Scientist: A tryptophan, the only one in the target chain, lies in the site we are considering on cytokinin riboside 5'-monophosphate phosphoribohydrolase from Nostocales.

The target sequence is: MMRPKFNICVFCGSKSGNNPIYQTIAGHLVKQMAKREIGLVYGGASIGLMGTIATECLETGGYVVGVLPEILTPYEIAHSGLSQLINTNSMHERKAMMYQLSNAFIALPGGVGTLDELFEIVTWAHLDIHKKPIVLLNIAEFFDPLLTYLNHTVKEGFVSDQLRSLIRVYDDVELMLDDLQEDFLTVDANTLAISSQKSTDEYSLLVEELKLQQDISNVNIEKNLYNSMQLNEIQTVTEQ

The starting minibinder, with 66 residues and three helices, is: MTWKEFREEIEEFAKNQLQYGGLVLFALDLAEEDLENGEATENEAFFYVMETAKRALKLDQLEAAR

Computed backbone of the complex, before any changes:
């Protein structure tokens, strides 16, 4: 199975919920992704709704990548049929890897773990770590209470209109996927254009600039700590 | 800079200097596979890995500020 160029991370609950429509629409989503040659990225579990959508995607001929941290392997049995399983050293690395592998994010109905994953990726978009689309698939109005709360946070001045706009909402699978694929085609074309602006010979300088950025960041953190401890006497010595 | 030289320098940097270096190590493997299979040009591979490394550094800086 060849790895698709367009991959979507799906956040969903470990349970199927009380309404059978959740599993039905989640299954439809991943079958549509498989037919469109869109890769599925998810948490790697073999049971619950997560395992079910992975199996349905694979049975439709889809490409499925699971990301499973080693600390959860006693609790989350890895799906045995995945196209790729990536083990990570921590929960933070799991989330970052799921981001790295994906061009867009879809939240399905779920609980606190789903919201944790959703809001971390929203926070990263807000902090300009990525510009990838973030979507709620609002099956049977499941997310209406959350949307009401988010709109309230905007009204009360805790969340900007810009931050709120990072979360798109759909209730139609095909329309959502059409829009996400259209966005990706534009991004892919722009990435190709930007990547061709530099020759590979220029990258030795860029690597040194990257290393310098790390060194400067470390010096600035140490300098700020030093100054906050009122180390003016020590500062004159270090400046010599 | 050859791909081999770039990979060796970035791999060392990711392993030794970045808390989120695992992202960069995975990106190196993915880009190399795409190069070998003809699915990416050298420019695309270099760009992908460098952008990944910049993001990993930004994530490290965010964690250090907490």
């Amino acid at each position: 199975m060849m790895r698709p160029k367009f991959n979507i991370c799906v956040f969903c609950g470990s349970k199927s919920g009380n309404n059978p429509i959740y599993q039905t629409i989640a299954g439809h989503l991943v079958k549509q992704m498989a037919k469109r040659e869109i890769g599925l990225v998810y948490g790697g579990a073999s049971i619950g709704l997560m395992g079910t959508i992975a199996t349905e995607c694979l049975e439709t001929g889809g490409y499925v990548v699971g990301v499973l941290p080693e600390i959860l392997t006693p609790y989350e049995i890895a799906h045995s049929g995945l196209s790729q399983l990536i083990n990570t050293n921590s929960m933070h690395e799991r989330k970052a890897m799921m981001y790295q592998l994906s061009n867009a994010f879809i939240a399905l109905p779920g609980g606190v773990g789903t919201l944790d994953e959703l809001f971390e990726i929203v926070t990263w978009a807000h902090l300009d770590i990525h510009k990838k689309p973030i979507v709620l698939l609002n099956i049977a109005e499941f997310f209406d209470p959350l949307l009401t709360y988010l709109n309230h946070t905007v009204k009360e001045g805790f969340v900007s209109d810009q931050l709120r706009s990072l979360i798109r909402v759909y209730d139609d699978v095909e329309l959502m996927l059409d829009d996400l694929q259209e966005d990706f085609l534009t991004v892919d074309a722009n990435t190709l254009a930007i990547s061709s602006q530099k020759s590979t010979d220029e990258y030795s300088l860029l690597v040194e600039e990257l290393k310098l950025q790390q060194d400067i960041s470390n010096v600035n953190i140490e300098k700020n700590l030093y100054n906050s401890m009122q180390l003016n006497e020590i500062q004159t010595v270090t400046e010599q | 800079m050859t791909w081999k030289e770039f990979r060796e320098e970035i791999e060392e940097f990711a392993k030794n200097q970045l808390q989120y270096g695992g992202l960069v190590l995975f990106a190196l493997d993915l880009a190399e596979e795409d190069l070998e299979n003809g699915e990416a040009t050298e420019n695309e591979a270099f760009f992908y890995v460098m952008e990944t490394a910049k993001r990993a550094l930004k994530l490290d800086q965010l964690e250090a500020a907490r």

Colleague: All the structures and binding outcomes here are computational estimates, with no measurement behind them. Each trial mutates the best design so far, which we call the baseline.

Scientist: What does L57M, in the binder's third helix, do?

Colleague: Predicted binding is about the same, so the baseline stays. Leucine rests against target Gln213 and Gln214, and the more flexible methionine also reaches Leu210, with no evident benefit.

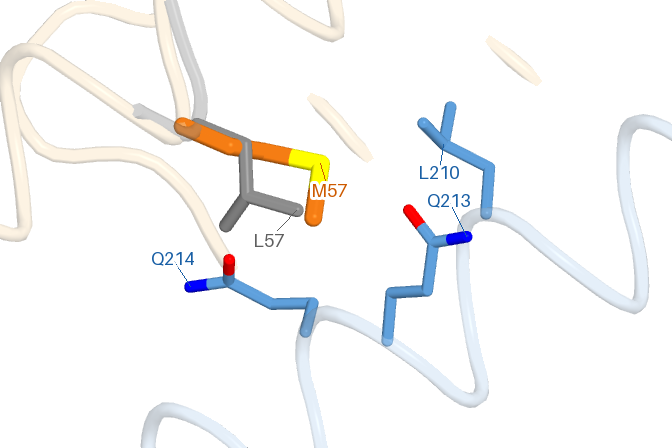
L57M beside target Leu210, Gln213 and Gln214, with the old side chain gray, the new one orange and target residues blue. The close-ups each come from a single predicted structure, whose polar contacts are dashed; a bond that most other predictions lack is treated as absent in the text.

Scientist: How about F6W and F13Y in the first helix, with F46I and R55K in the third?

Colleague: That set ranks far worse and is dropped. In the baseline, binder Phe6 and Phe46 both meet target Tyr203, binder Phe13 lies along target Leu210, Lys211 and Gln214, and binder Arg55 hydrogen-bonds to target Tyr99 and Gln100. The mutant cannot be placed reliably, so its contacts offer no explanation.

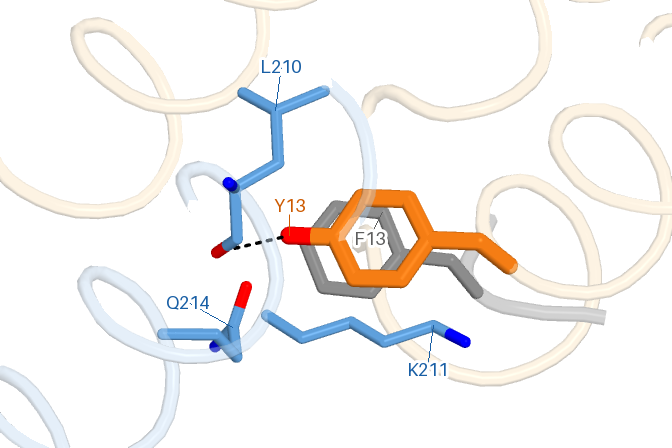
F13Y with target Leu210, Lys211 and Gln214.

Scientist: And L23V and F26E in the second helix, plus E42W and F47W in the third?

Colleague: Predicted binding is much weaker, and none is kept. Binder Leu23 and Phe26 originally cover a hydrophobic patch around target Met97. Binder Phe47 meets target Thr191, Ile194 and Ser195, while binder Glu42 only grazes target Thr200. Burying glutamate in that patch could be costly, but the new pose is too uncertain to tell.

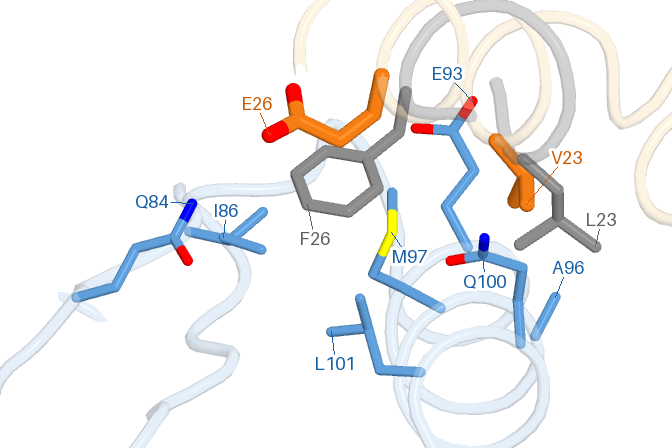
F26E and L23V with target Ile86, Ala96, Met97 and Leu101.

Scientist: What happens with F13Y alone?

Colleague: It ranks about level, so phenylalanine stays. Tyrosine keeps the same target neighbours and adds a hydrogen bond to Gln214, while binder Met1 loses its backbone bond to target Thr200. By itself, then, F13Y does not account for the earlier steep drop.

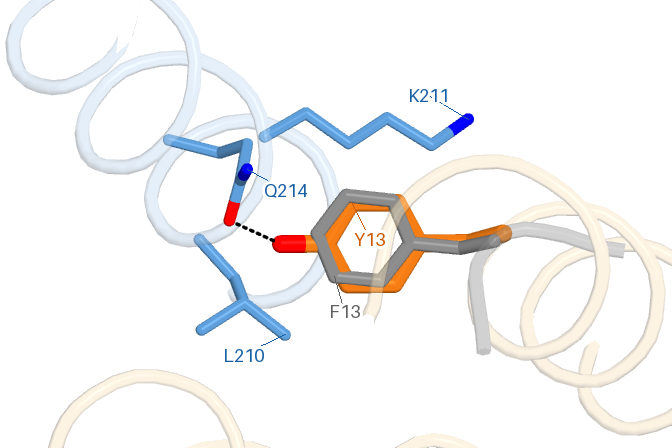
F13Y beside target Leu210, Lys211 and Gln214.

Scientist: Suppose F26V in the second helix comes with L59F in the third.

Colleague: The pair is expected to enhance affinity and joins the baseline. Binder Val26 retains target Ile86 and Met97 but gives up Leu101. At binder position 59, leucine touches Ile129 and that lone tryptophan, Trp124, on the target; phenylalanine extends to Ala96 and Tyr99 as well. The ring may fill this partly aromatic pocket better, though neither mutation is tested alone.

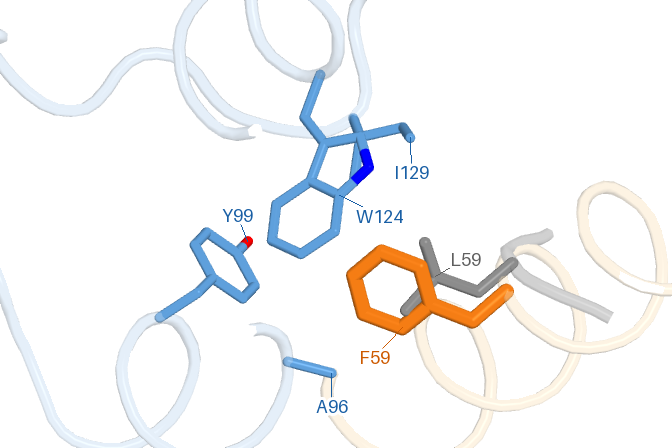
L59F among target Ala96, Tyr99, Trp124 and Ile129.

Scientist: Where does L23E, in the second helix, land?

Colleague: It ranks worse, and leucine stays. Leucine contacts target Ala96, Met97 and Gln100, whereas glutamate loses Ala96. Nearby, binder Tyr20 parts from target Glu93 and Ala96. A carboxylate probably suits this largely nonpolar surface poorly.

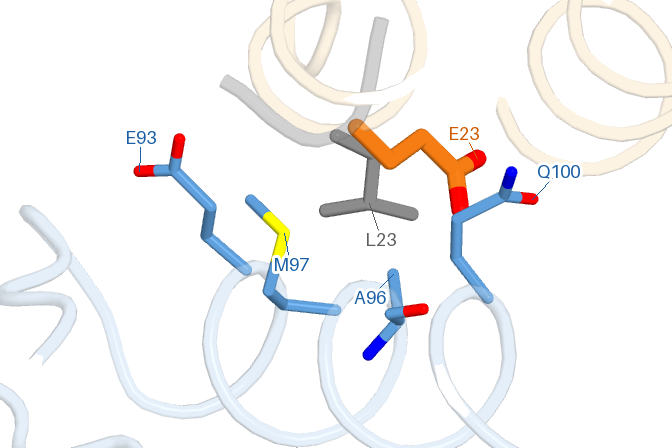
L23E with target Glu93, Ala96, Met97 and Gln100.

Scientist: What about F13D, F46E and F59I in the helices, with R66Y at the binder's tail?

Colleague: The calculation strongly disfavors them, so the baseline holds. They remove aromatic rings from beside target Leu210, Tyr203 and Trp124, along with the arginine that bonds to target His92 and pairs with Glu120. Putting acids against hydrophobic surfaces is a plausible cost, but no dependable pose emerges to confirm it.

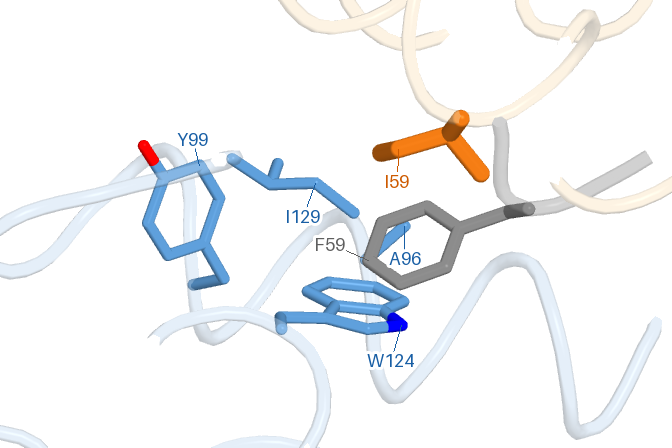
F59I with target Ala96, Tyr99, Trp124 and Ile129.

Scientist: Take F46R and Q61H, both in the third helix.

Colleague: They are predicted to diminish binding and are left out. Arginine still meets target Thr200 and Tyr203, and histidine turns a faint contact with target Ser217 into a hydrogen bond. However, binder Met1 loses its bond to target Asp201 and its contact with Tyr203. Phenylalanine may support that corner better, though the two effects cannot be separated.

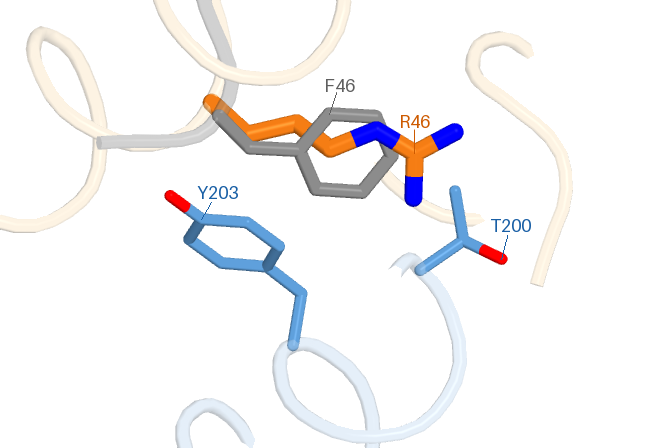
F46R next to target Thr200 and Tyr203.

Scientist: How does A53L fare in that same helix?

Colleague: Predicted binding is weaker, so alanine remains. It scarcely reaches target Leu210, while leucine presses against it. Meanwhile binder Met1 and Phe6 both lose target Tyr203, suggesting that extra bulk here shifts the binder at the expense of contacts elsewhere.

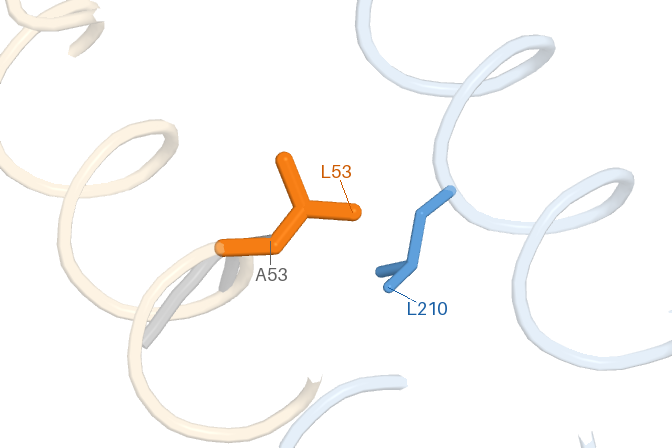
A53L facing target Leu210.

Scientist: And E33R in the second helix with K54R in the third?

Colleague: This trial ranks worse, and neither is kept. Binder position 33 trades a marginal contact with target Arg3 for equally marginal ones with Tyr63 and Gln84. Binder position 54 skims target Leu210 before and after, with arginine also brushing Leu206. Such light contacts do not explain the decline.

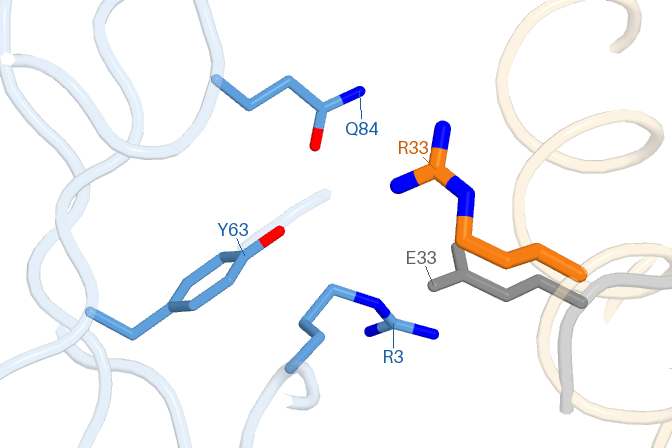
E33R near target Arg3, Tyr63 and Gln84.

Scientist: What comes of L18H, in the loop after the first helix?

Colleague: Predicted binding is much stronger, making this the baseline. Leucine hardly engages target Gln214, whereas histidine settles against target Ile221. Binder Glu12 gains a salt bridge to target Lys211, and backbone hydrogen bonds form with target Lys211 and Gln214, although some first-helix packing is lost. The benefit may come from reseating that helix as much as from histidine's own contact.

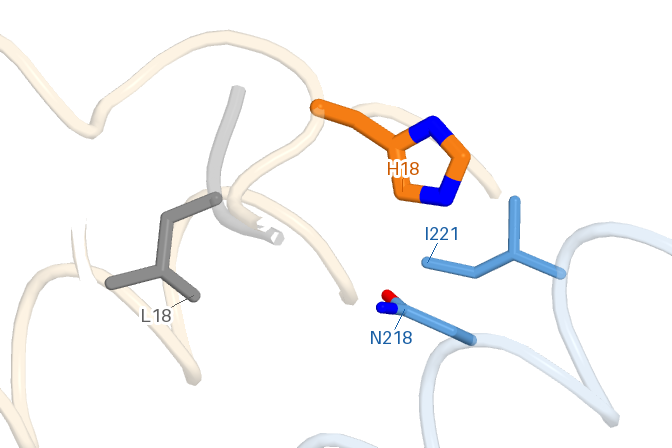
L18H with target Asn218 and Ile221, the old binder laid onto the new pose.

Scientist: What does M50F do in the third helix?

Colleague: It is predicted to boost binding and is carried forward. Both side chains touch target Tyr203, Leu206, Val207 and Leu210, but the broad, rigid ring probably fits this hydrophobic face more snugly. Binder Phe6 and Ile10 also regain target Tyr203 and Val207, respectively, though binder Thr52 loses its hydrogen bond to target Gln100.

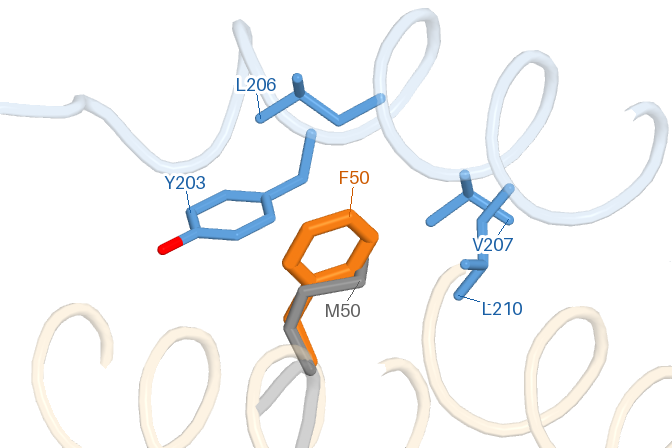
M50F against target Tyr203, Leu206, Val207 and Leu210.

Scientist: Consider V26K in the second helix, with N43M, E44G and F50Y in the third.

Colleague: Together they are expected to reduce affinity, so they are dropped. Lysine brings a charge beside target Ile86 and Met97, methionine gains a firmer contact with target Ser196, glycine gives up target Leu192, and tyrosine loses target Val207. Polar groups on hydrophobic patches could be responsible, as could glycine loosening the helix.

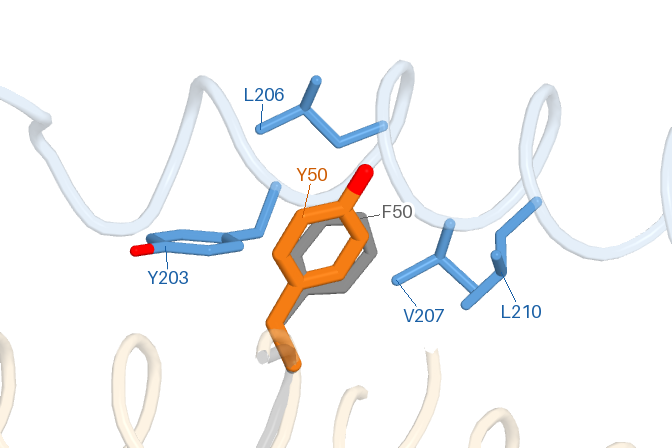
F50Y with target Tyr203, Leu206, Val207 and Leu210.

Scientist: How do E33L and A53V, in the second and third helices, compare?

Colleague: They rank far worse, leaving the baseline unchanged. Leucine has no consistent partner where glutamate brushes target Arg3. Valine leans on target Leu210, while binder Glu9 and Glu12 lose bonds to target Lys211. This echoes A53L, with bulk apparently disturbing the first helix, but E33L may share the blame.

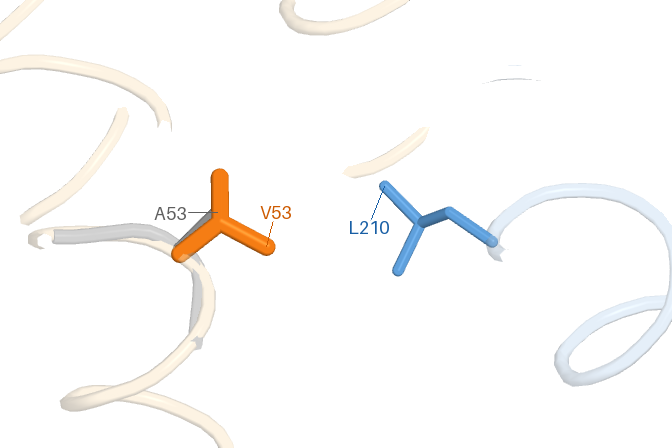
A53V beside target Leu210.

Scientist: What about L30Y and E33M in the second helix, with Q61M and A64I in the third?

Colleague: The calculation disfavors the set, and it is not kept. Tyrosine preserves leucine's contact with target Arg3, reaches Leu101 and hydrogen-bonds to Gln84. Yet binder Met33 finds no stable partner, and binder Met61 nearly loses target Ser217. Isoleucine, like alanine, meets target Ile221. The losses may outweigh the added contacts, but no single effect is isolated.

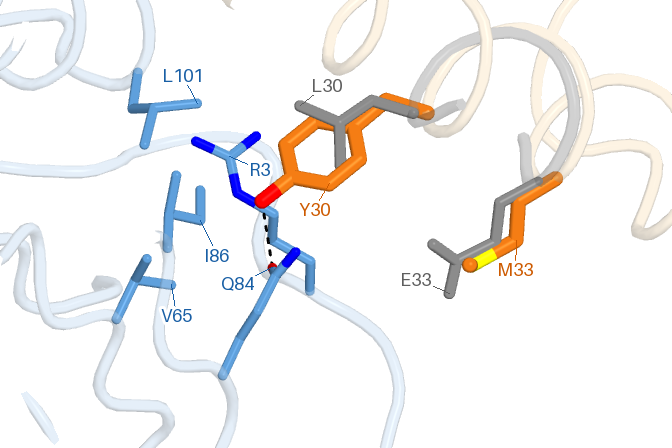
L30Y and E33M with target Arg3, Val65, Gln84, Ile86 and Leu101.

Scientist: And Q19I, in the loop between the first two helices?

Colleague: Expected affinity is essentially unchanged, so glutamine stays. It only skirts target Ser90, His92 and Glu93, and isoleucine merely grazes Glu93. Neither seems to contribute much.

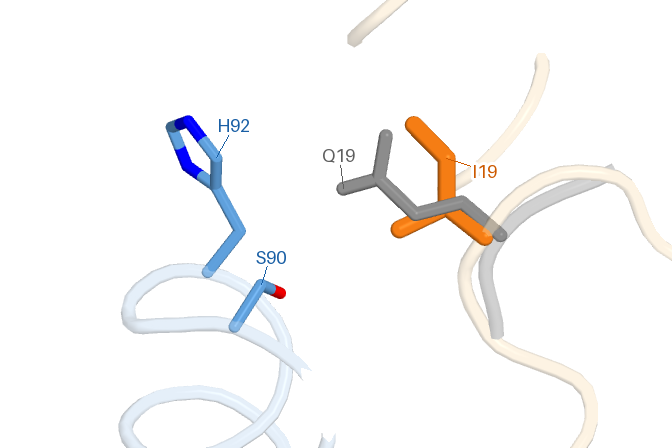
Q19I near target Ser90 and His92.

Scientist: What if F13Y is paired with Q17L in the adjoining loop?

Colleague: The pair ranks about the same and is not adopted. Tyrosine reproduces phenylalanine's contacts. Leucine forfeits glutamine's hydrogen bond to target Gln214, but binder Asn16 gains a backbone bond to that residue, which may compensate.

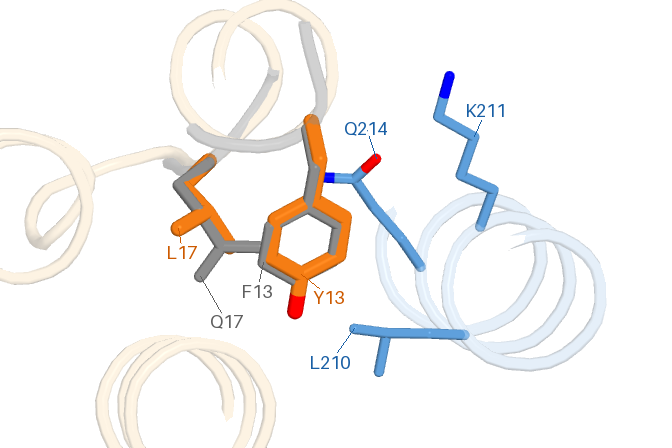
F13Y and Q17L with target Leu210, Lys211 and Gln214.

Scientist: How about Q19W and Y20F in that loop, L30Y in the second helix and E44Q in the third?

Colleague: This combination is favored by the calculation and becomes the baseline. Tryptophan lies against target Ile221, which glutamine does not reach, and neighbouring binder His18 adds contacts with target Asn218 and Glu222. Binder Tyr30 again adds target Leu101 and a hydrogen bond to Gln84. Binder Phe20 keeps target His92, Glu93 and Ala96, and binder Gln44 keeps target Leu192. The larger aromatic surfaces plausibly help, but none earns sole credit, especially since L30Y also appears in a disfavored set.

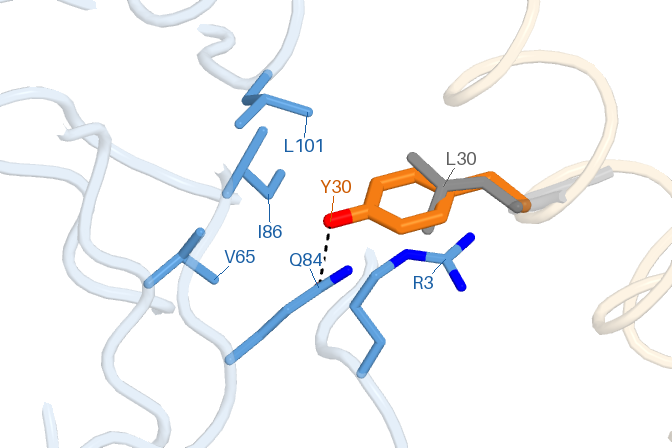
L30Y with target Arg3, Val65, Gln84, Ile86 and Leu101.

Scientist: Which design is best overall?

Colleague: That one, carrying L18H, Q19W, Y20F, F26V, L30Y, E44Q, M50F and L59F. Its predicted binding is far stronger than the starting design's, and its interface is modelled with confidence.

Its sequence is: MTWKEFREEIEEFAKNQHWFGGLVLVALDYAEEDLENGEATENQAFFYVFETAKRALKFDQLEAAR

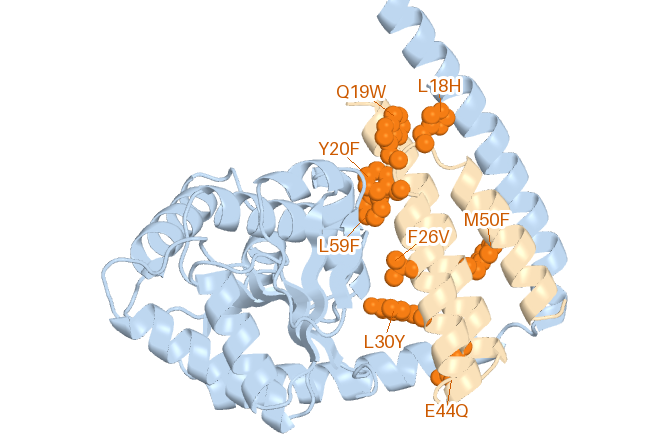
The whole final complex, with the target pale blue, the binder pale orange and side chains that differ from the start as orange spheres.

Scientist: So what does this target want from a binder?

Colleague: The predictions favor hydrophobic cover for the target helix running through Tyr203, Val207 and Leu210. Aromatic rings at binder positions 6, 13, 46 and 50 supply it, with the clearest evidence for Phe50; position 13 accepts tyrosine too. Further along, they favor binder His18 against target Ile221, accompanied by polar bonds to target Lys211 and Gln214.

Around target Met97 and Trp124, they favor nonpolar side chains: binder Leu23, and Val26 together with Phe59. Binder Trp19, Phe20, Tyr30 and Gln44 are supported only as a group.

The calculations argue against an acid at binder position 23 and against enlarging binder Ala53. Charges at binder positions 13, 26 and 46 and replacements of binder Glu33 also look unpromising, though only in combined trials. An added contact appears worth little unless the rest of the binder stays well seated.